Mutations at the interface of a nanobody and a rhodanese-like domain

The site considered here, on a rhodanese-like domain-containing protein, consists largely of loops in which prolines, glycines and aliphatic side chains lie close to charged residues. A binder must cover the nonpolar surface while leaving neighbouring charges and backbone groups either hydrated or paired. The structures described are computed, and calculation rather than experiment decides whether each mutation strengthens, weakens or maintains binding.

Target sequence: MIRTIDRAALEAGLDAGTVIVIDALPESYYLQQHLPGAINLVADDVADRAGQLLPDKSAQIVTYCSNASCQNSSQVAAQLERLGYRNVSKYAAGIQDWTDAGLPTQSGTVPVRSNSPGSSPTP

Starting nanobody: EVQLVESGGGLVQPGGSLRLSCAASGFTLSYYIMSWVRQAPGKGLEWIGRIFRSGKIEYNPSLKSLVTISRDNSKNTLYLQMNSLRAEDTATYYCATQYGAGGLENLFYWGQGTTVTVSS

Modelled complex:
């Protein structure tokens, strides 16, 4: 069962640096609007990209999509749990709730993981 | 295009001071936890400190007296002020974005680095 988190707890976690937020919507929606600092990760990509994007499986991860009716965030959360991510919740009210509260959003692309300097090559 | 560009490195004499900059473009720097990290020649990565979205700052305790991190949101730029520099501070200095608090494994987007050499 996927736990939920409300807007106030999500905002506090983002401010404190205790939460990583995942936008589960298609890229076209993500590019138009997303929560500040959100990583775009759709269900079809979780198996291929989660290890690179989310190397710490104990991190607090929150998924969201548009609103309480969309399934994208639950699908991503369930797949992350199957891969061993042990602290996954969904922000069920979604970006609609965030924007209705007047909170800021971001658009466009965001930084994606790059190789750390000095990492050893591993075949 | 998303970029992080460090600058301000160079040759400095022991006892000197230097301010490094990390300019972000293509994204809003203050929406992320930002870290400074350094790597001395032949050594591993050493975390220097980070600034949270709220503006709270955490330092590596062994470096806290020597460095100051600041952020200028109007310029989308992160700074590292270093004082009383010693030869041991010779390193490449990087800024990076970070997902959540934690160790170096949570740093995900790195700048190219700027080199500081402390030598007479």
């Amino acid at each position: 069962m996927i736990r939920t988190i409300d807007r106030a707890a999500l905002e506090a976690g983002l401010d404190a640096g205790t939460v990583i937020v995942i936008d589960a919507l298609p890229e076209s929606y993500y590019l138009q609007q997303h929560l500040p600092g959100a990583i775009n990760l759709v269900a079809d990509d979780v198996a291929d990209r989660a290890g690179q994007l989310l190397p710490d499986k104990s991190a607090q991860i929150v998924t969201y999509c548009s609103n309480a009716s969309c399934q994208n965030s639950s699908q991503v959360a369930a797949q992350l749990e199957r891969l061993g991510y042990r602290n996954v919740s969904k922000y069920a009210a979604g970006i609609q709730d965030w924007t209705d509260a007047g909170l800021p959003t971001q658009s466009g692309t965001v930084p994606v993981r790059s190789n750390s300097p000095g990492s050893s090559p591993t075949p | 295009e998303v970029q992080l560009v460090e600058s301000g490195g160079g040759l400095v004499q022991p006892g000197g001071s230097l301010r490094l900059s990390c300019a972000a473009s293509g994204f809003t720097l203050s929406y992320y936890i930002m870290s400074w990290v350094r790597q001395a020649p032949g050594k591993g990565l050493e975390w220097i400190g980070r600034i949270f979205r709220s503006g709270k700052i955490e330092y590596n305790p062994s470096l806290k007296s020597l460095v100051t991190i600041s952020r200028d949101n109007s310029k989308n730029t992160l700074y590292l002020q270093m004082n009383s520099l010693r030869a041991e501070d010779t390193a490449t200095y990087y800024c990076a974005t970070q997902y959540g608090a934690g160790g170096l494994e949570n740093l995900f987007y790195w700048g190219q680095g700027t080199t500081v050499t402390v030598s007479s």

Residues are numbered sequentially along each chain, not by an antibody convention, and belong to the nanobody unless assigned to the target. Each variant is made from and compared with the incumbent, the best design so far, and its mutations carry forward only if it replaces that design.

Variant 1 carries Y32W in CDR1, where the tyrosine rests against target G37 and P111. Predicted binding is weaker, and the starting design stays. The variant cannot be placed reliably on the target, so its contacts offer no explanation.

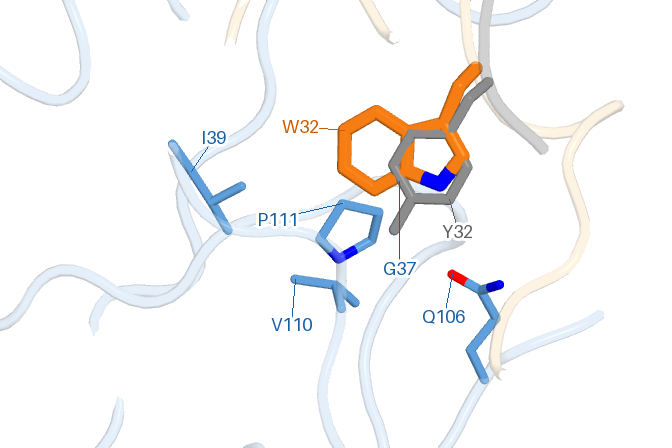
Y32W, with the old side chain in gray, the new one in orange, and target residues including G37, V110 and P111 in blue. These views use one predicted model apiece and draw its polar contacts as dashes; only those that persist from model to model count as bonds in the text.

Variant 2 combines Y99L and G100Y in CDR3. Y99 lies against target I20 and I39, while G100 only grazes target G17 and I20. The pair is predicted to improve binding, and the variant becomes the incumbent. L99 keeps the isoleucine contacts, and Y100 meets target I20, D56 and A59, hydrogen bonding to the aspartate. A hydrogen bond from the L107 backbone to target R113 is lost. The new ring probably fills space that glycine leaves empty, although neither mutation is tested alone.

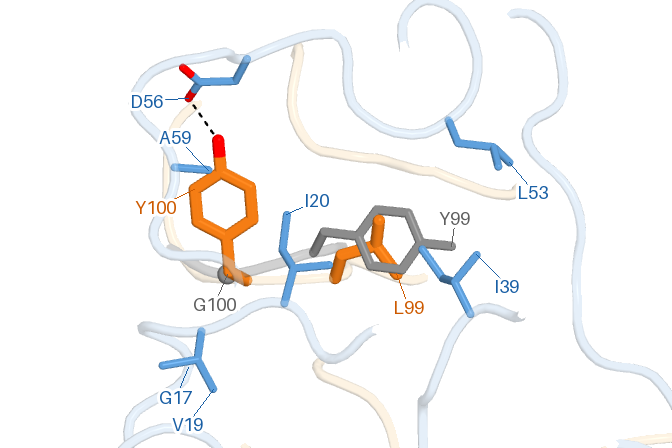
Y99L and G100Y with target I20, I39, D56 and A59.

Variant 3 introduces F108D in CDR3, replacing a ring that lies along target P111, V112 and R113. The mutation is predicted to be deleterious and is dropped. D108 forms a salt bridge with target R113 and keeps the backbone pairing with target S114, but no longer reaches the proline or valine. The ion pair may not repay the cost of bringing a carboxylate beside this nonpolar surface.

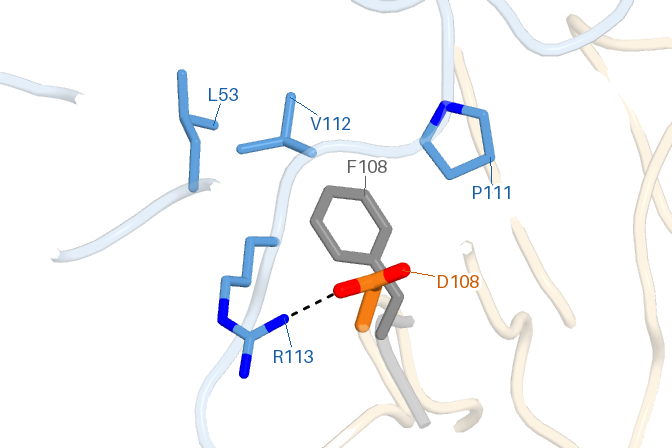
F108D with target P111, V112 and R113.

Variant 4 pairs R53S in CDR2 with Y100V in CDR3. R53 contacts target L14 and forms a salt bridge with target D15, and Y100 covers target I20, D56 and A59. Predicted binding is much weaker, so the incumbent stands. No dependable model of the complex emerges. Shortening both side chains plausibly removes support from separate patches, but their shares of the loss are unknown.

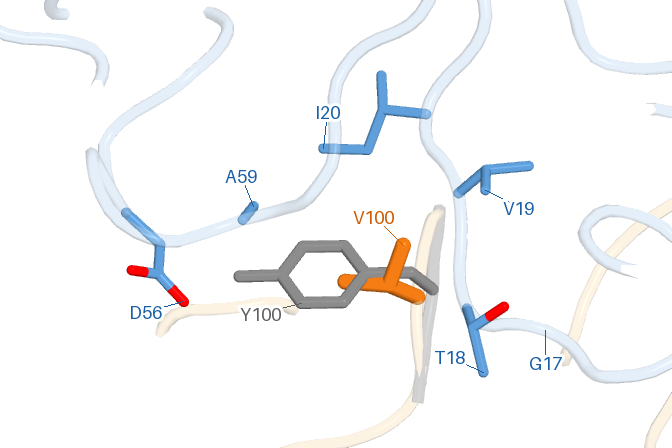
Y100V with target I20, D56 and A59.

Variant 5 makes the CDR3 mutations E105I and F108A. E105 has only marginal contact with target R113, whereas F108 spans target P111 to R113. Together they are predicted to strengthen binding, and both are kept. I105 settles against target P55 and D56, and A108 retains contact with target R113 and the backbone pairing with target S114. Elsewhere, T97 reaches target P111, N106 hydrogen bonds to target D56, and the I105 and L107 backbones bond to target R113. Removing a negative charge near the aspartate may help the loop approach. The combination shows that a ring at 108 is dispensable here, without showing that alanine itself helps.

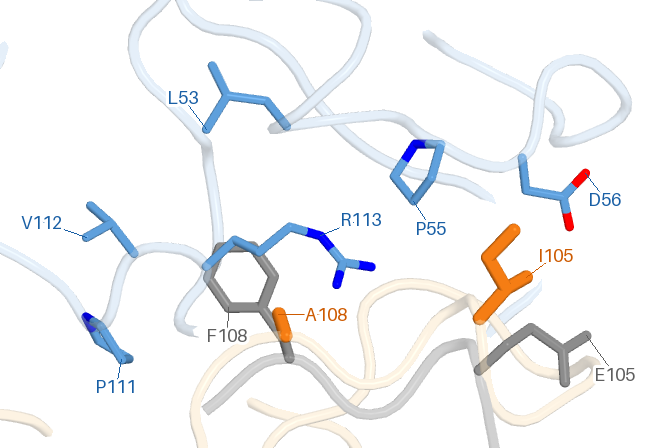
E105I and F108A with target P55, D56, P111, V112 and R113.

Variant 6 carries F27I in CDR1 and L107E in CDR3. F27 touches target P111, and L107 hydrogen bonds through its backbone to target R113. The pair is predicted to impair binding severely and is discarded. The modelled placement is too uncertain to interpret. Loss of the ring against proline is one possible cause, and a poorly accommodated charge in CDR3 is another.

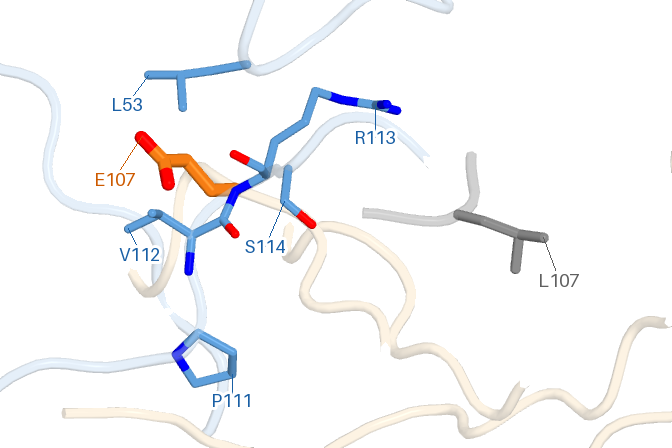
L107E, overlaid on the earlier design's pose, with target L53, V112, R113 and S114.

Variant 7 alters CDR2 with F52L and I57T. F52 sits against target A16 and G17, and I57 has no persistent contact with the target. Predicted binding is stronger, making this the incumbent. L52 keeps the alanine contact, while T57 stays off the interface. S54 now touches target D15, and A101 rests on target G17. R53 exchanges its salt bridge with target D15 for a hydrogen bond to the backbone of target P36, and Y32 loses a hydrogen bond to target Q106. The gain may come from a reseating of the loop, to which either mutation could contribute.

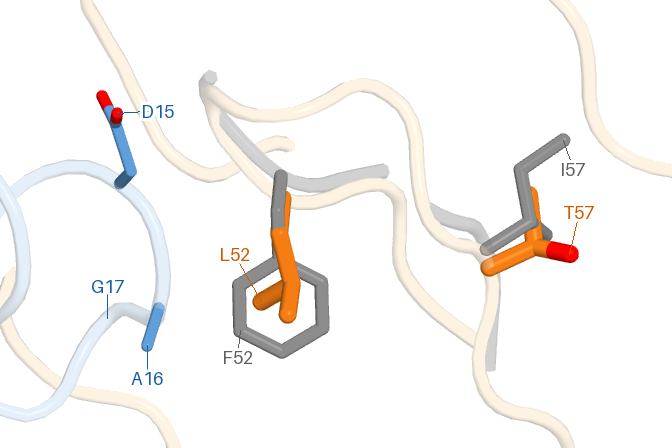
F52L and I57T with target D15, A16 and G17.

Variant 8 combines L52W with T97F in CDR3, at positions touching target A16 and P111, respectively. The combination is predicted to be strongly deleterious and is not retained. It yields no trustworthy bound arrangement. Both replacements are much bulkier, so crowding at either site is a reasonable but unconfirmed explanation.

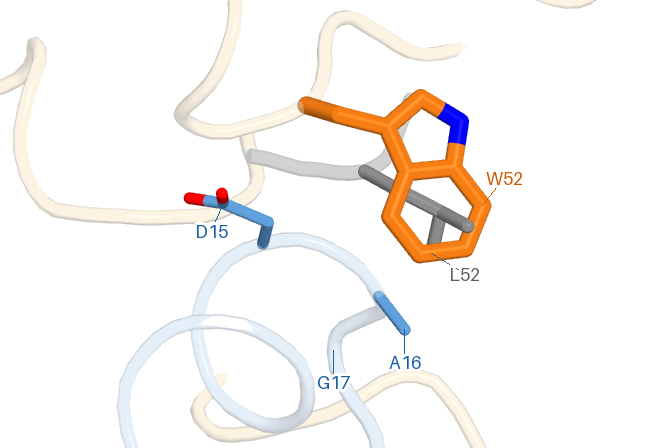
L52W with target D15, A16 and G17.

Variant 9 contains S54G alone. This CDR2 serine touches target D15, and their backbones share a hydrogen bond. The mutation is predicted to weaken binding greatly, and serine stays. The backbone bond survives, but the nanobody shifts. R53 regains its salt bridge and T97 and A108 gain contacts, while I105 leaves target P55 and D56 and N106 loses its hydrogen bond to the latter. The flexibility of glycine may let CDR2 move, with effects reaching as far as CDR3.

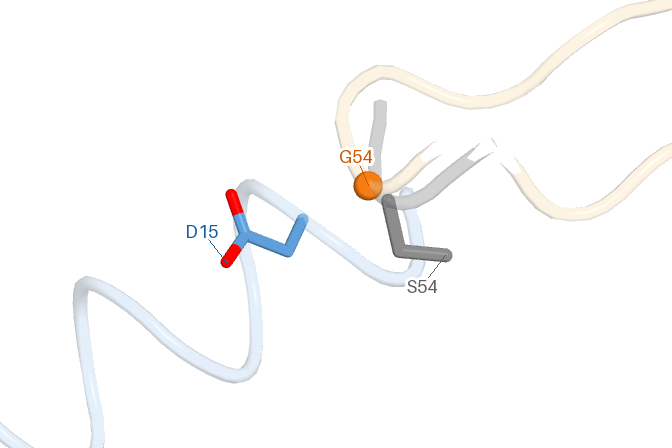
S54G with target D15.

Variant 10 introduces F27Y and T97V, both at residues that contact target P111. Predicted binding is far weaker, and neither is adopted. Both replacements still touch the proline, and Y32 and the framework gain contacts with target V110 and P121, respectively. However, I105 disengages from target P55 and D56, and the N106 hydrogen bond disappears. Adding one hydroxyl and removing another may change how the loops sit, though the local contacts do not show how.

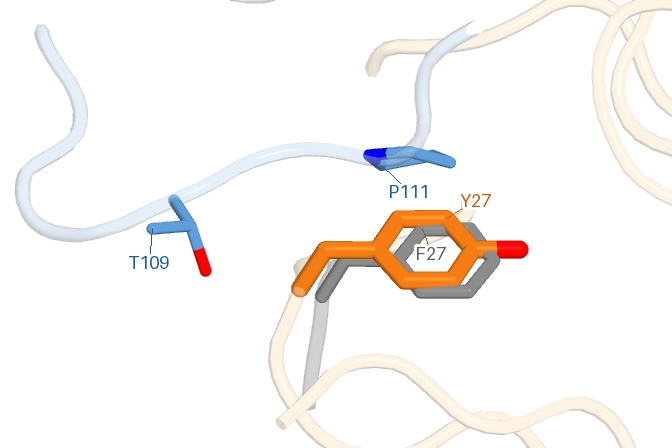
F27Y with target T109 and P111.

Variant 11 pairs Y31W in CDR1 with L52R. Y31 lies against target P36 and Q106, and L52 against target A16. These mutations are predicted to impair binding substantially, leaving the incumbent in place. W31 keeps the same partners, and R52 hydrogen bonds to the backbone of target A16. R53 leaves target L14 and P36 for the salt bridge with target D15, against which S54 no longer rests. Disturbance of CDR2 is a likely cause, although the tryptophan cannot be cleared of a role.

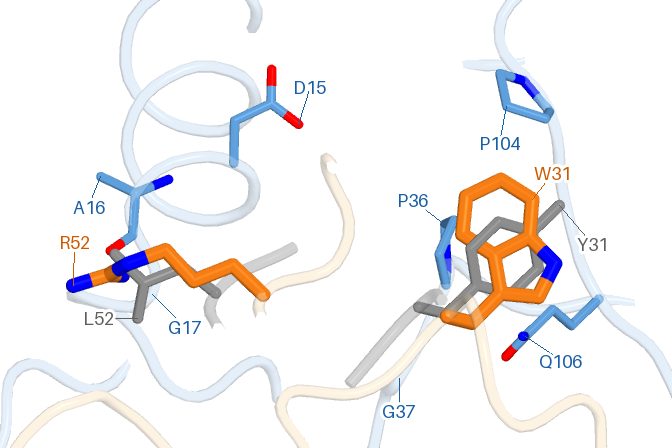
Y31W and L52R with target D15, A16, P36 and Q106.

Variant 12 applies Y32W to the current incumbent, in which the tyrosine still contacts target G37 and P111. The mutation is predicted to be beneficial and is carried forward. W32 keeps those partners and extends to target V110 and V112. T97 gains a hydrogen bond to the backbone of target P111, and A108 moves from target R113 and S114 to target V112. The larger ring appears to cover more of this nonpolar stretch. Since the same mutation is predicted to weaken binding in the starting design, the intervening CDR2 and CDR3 changes presumably create a geometry that accommodates it.

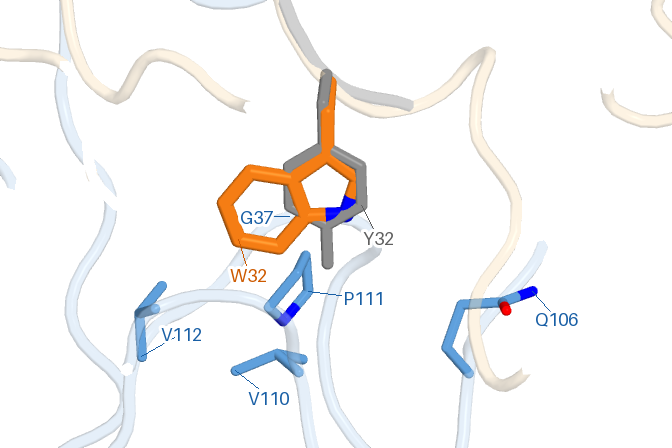
Y32W with target G37, V110, P111 and V112.

Variant 13 carries W32I and L52I. W32 covers target G37 and V110 to V112, while L52 touches target A16. Predicted binding is much weaker, and the variant is set aside. I32 merely brushes target G37, and framework V2 loses target V110. I52 still meets the alanine, but R53 again trades target L14 and P36 for the salt bridge. Loss of the broad ring probably matters, and β-branching at 52 may add to the cost.

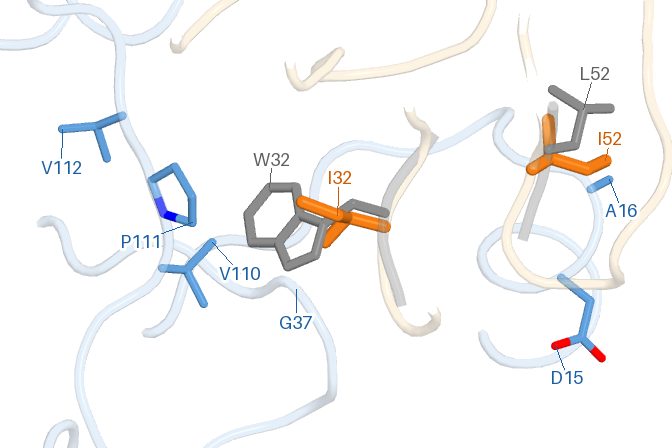
W32I and L52I with target A16, G37, V110, P111 and V112.

Variant 14 makes G26A at a CDR1 position that scarcely reaches target T109. The change is predicted to weaken binding, so glycine remains. A26 is equally peripheral, but N106 moves from target D56 to target P55, which I105 vacates, and the R53 salt bridge returns. Local contacts do not explain the result, though the backbone here may prefer a conformation suited to glycine.

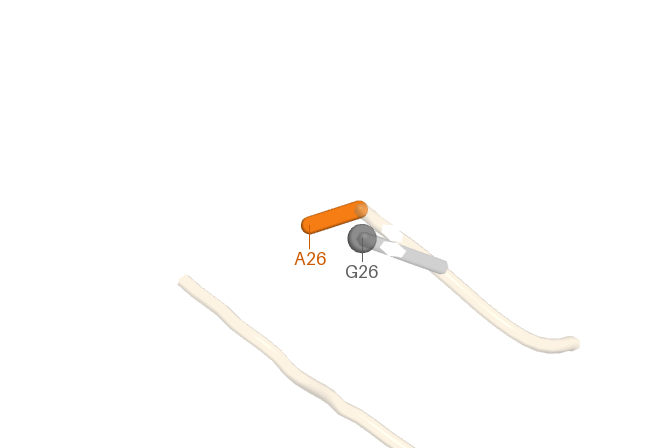
G26A, with no target residue near enough to be drawn.

Variant 15 combines Y31F and R53M. Y31 contacts target P36 and Q106, and R53 touches target L14 while hydrogen bonding to the backbone of target P36. The pair is predicted to be highly deleterious and is rejected. F31 keeps its partners and adds target P104, and M53 touches target L14 and P36 without the hydrogen bond. S54 loses its backbone bond to target D15, V2 loses target V110, and L99 loses target I39. Nonpolar contact seemingly cannot replace the positioning supplied by one or both polar groups.

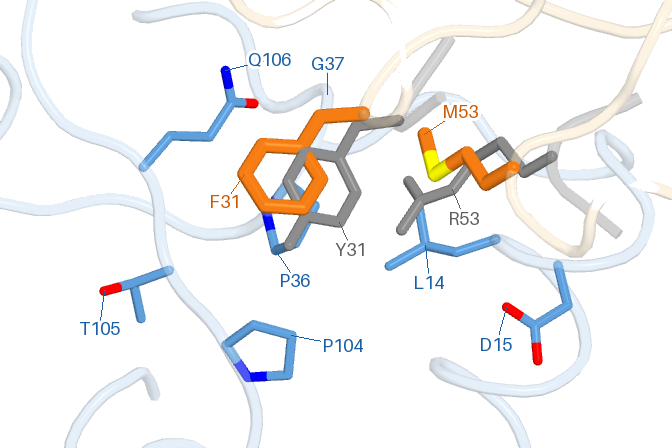
Y31F and R53M with target L14, D15, P36, P104 and Q106.

Variant 16 introduces N106D in CDR3, where the asparagine touches and hydrogen bonds to target D56. Predicted binding is weaker, and asparagine is retained. D106 stays against the aspartate but loses the hydrogen bond, leaving like charges side by side. Their repulsion probably outweighs a new backbone bond between A108 and target R113.

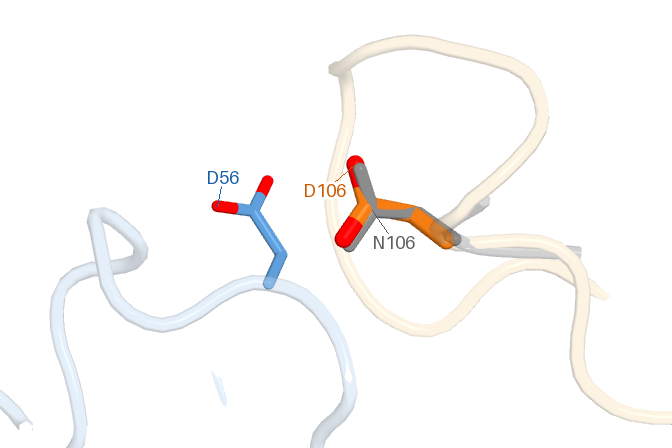
N106D with target D56.

The best design overall is variant 12, which carries Y32W, F52L, I57T, Y99L, G100Y, E105I and F108A. Its predicted binding is much stronger than that of the starting nanobody, and its interface is modelled with confidence.

Final nanobody: EVQLVESGGGLVQPGGSLRLSCAASGFTLSYWIMSWVRQAPGKGLEWIGRILRSGKTEYNPSLKSLVTISRDNSKNTLYLQMNSLRAEDTATYYCATQLYAGGLINLAYWGQGTTVTVSS

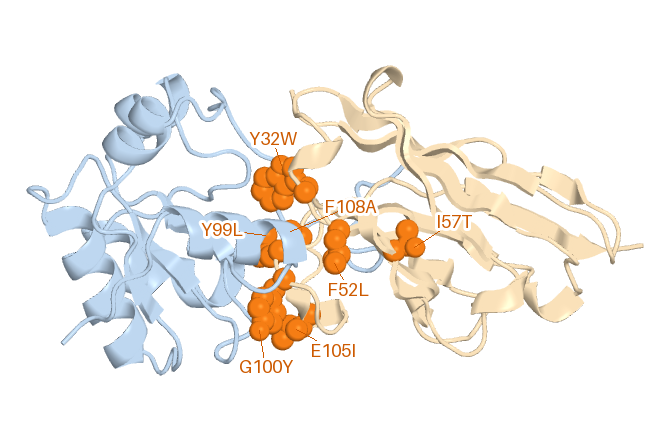
The final complex, with the target in pale blue, the nanobody in pale orange, and side chains that differ from the start as orange spheres.

The predictions favor broad nonpolar coverage of target V110 to V112, supplied by W32 together with V2, F27, T97, A108 and Y109. Tryptophan is favored at 32 only in a suitably altered background. Around target I20, they favor an aliphatic residue at 99 paired with a tyrosine at 100, and beside target P55 and D56, a hydrophobic residue at 105 and a neutral hydrogen bond donor at 106. Along target L14 to G17, the preferred set is a medium-sized leucine at 52, a serine at 54, and an arginine at 53 that also reaches the backbone of target P36, a residue on which Y31 rests. Several of these preferences come from paired mutations and are best treated as combinations.

The predictions disfavor aspartate at 106 or 108, glycine at 54 and alanine at 26, as well as combinations that enlarge 52, shrink 32, or replace F27 or R53. Salt bridges are a poor guide at this site, since those to target D15 and R113 appear in variants with weaker predicted binding. The favored surface is closely fitting and largely nonpolar, with hydrogen bonds to the target's backbone and to target D56.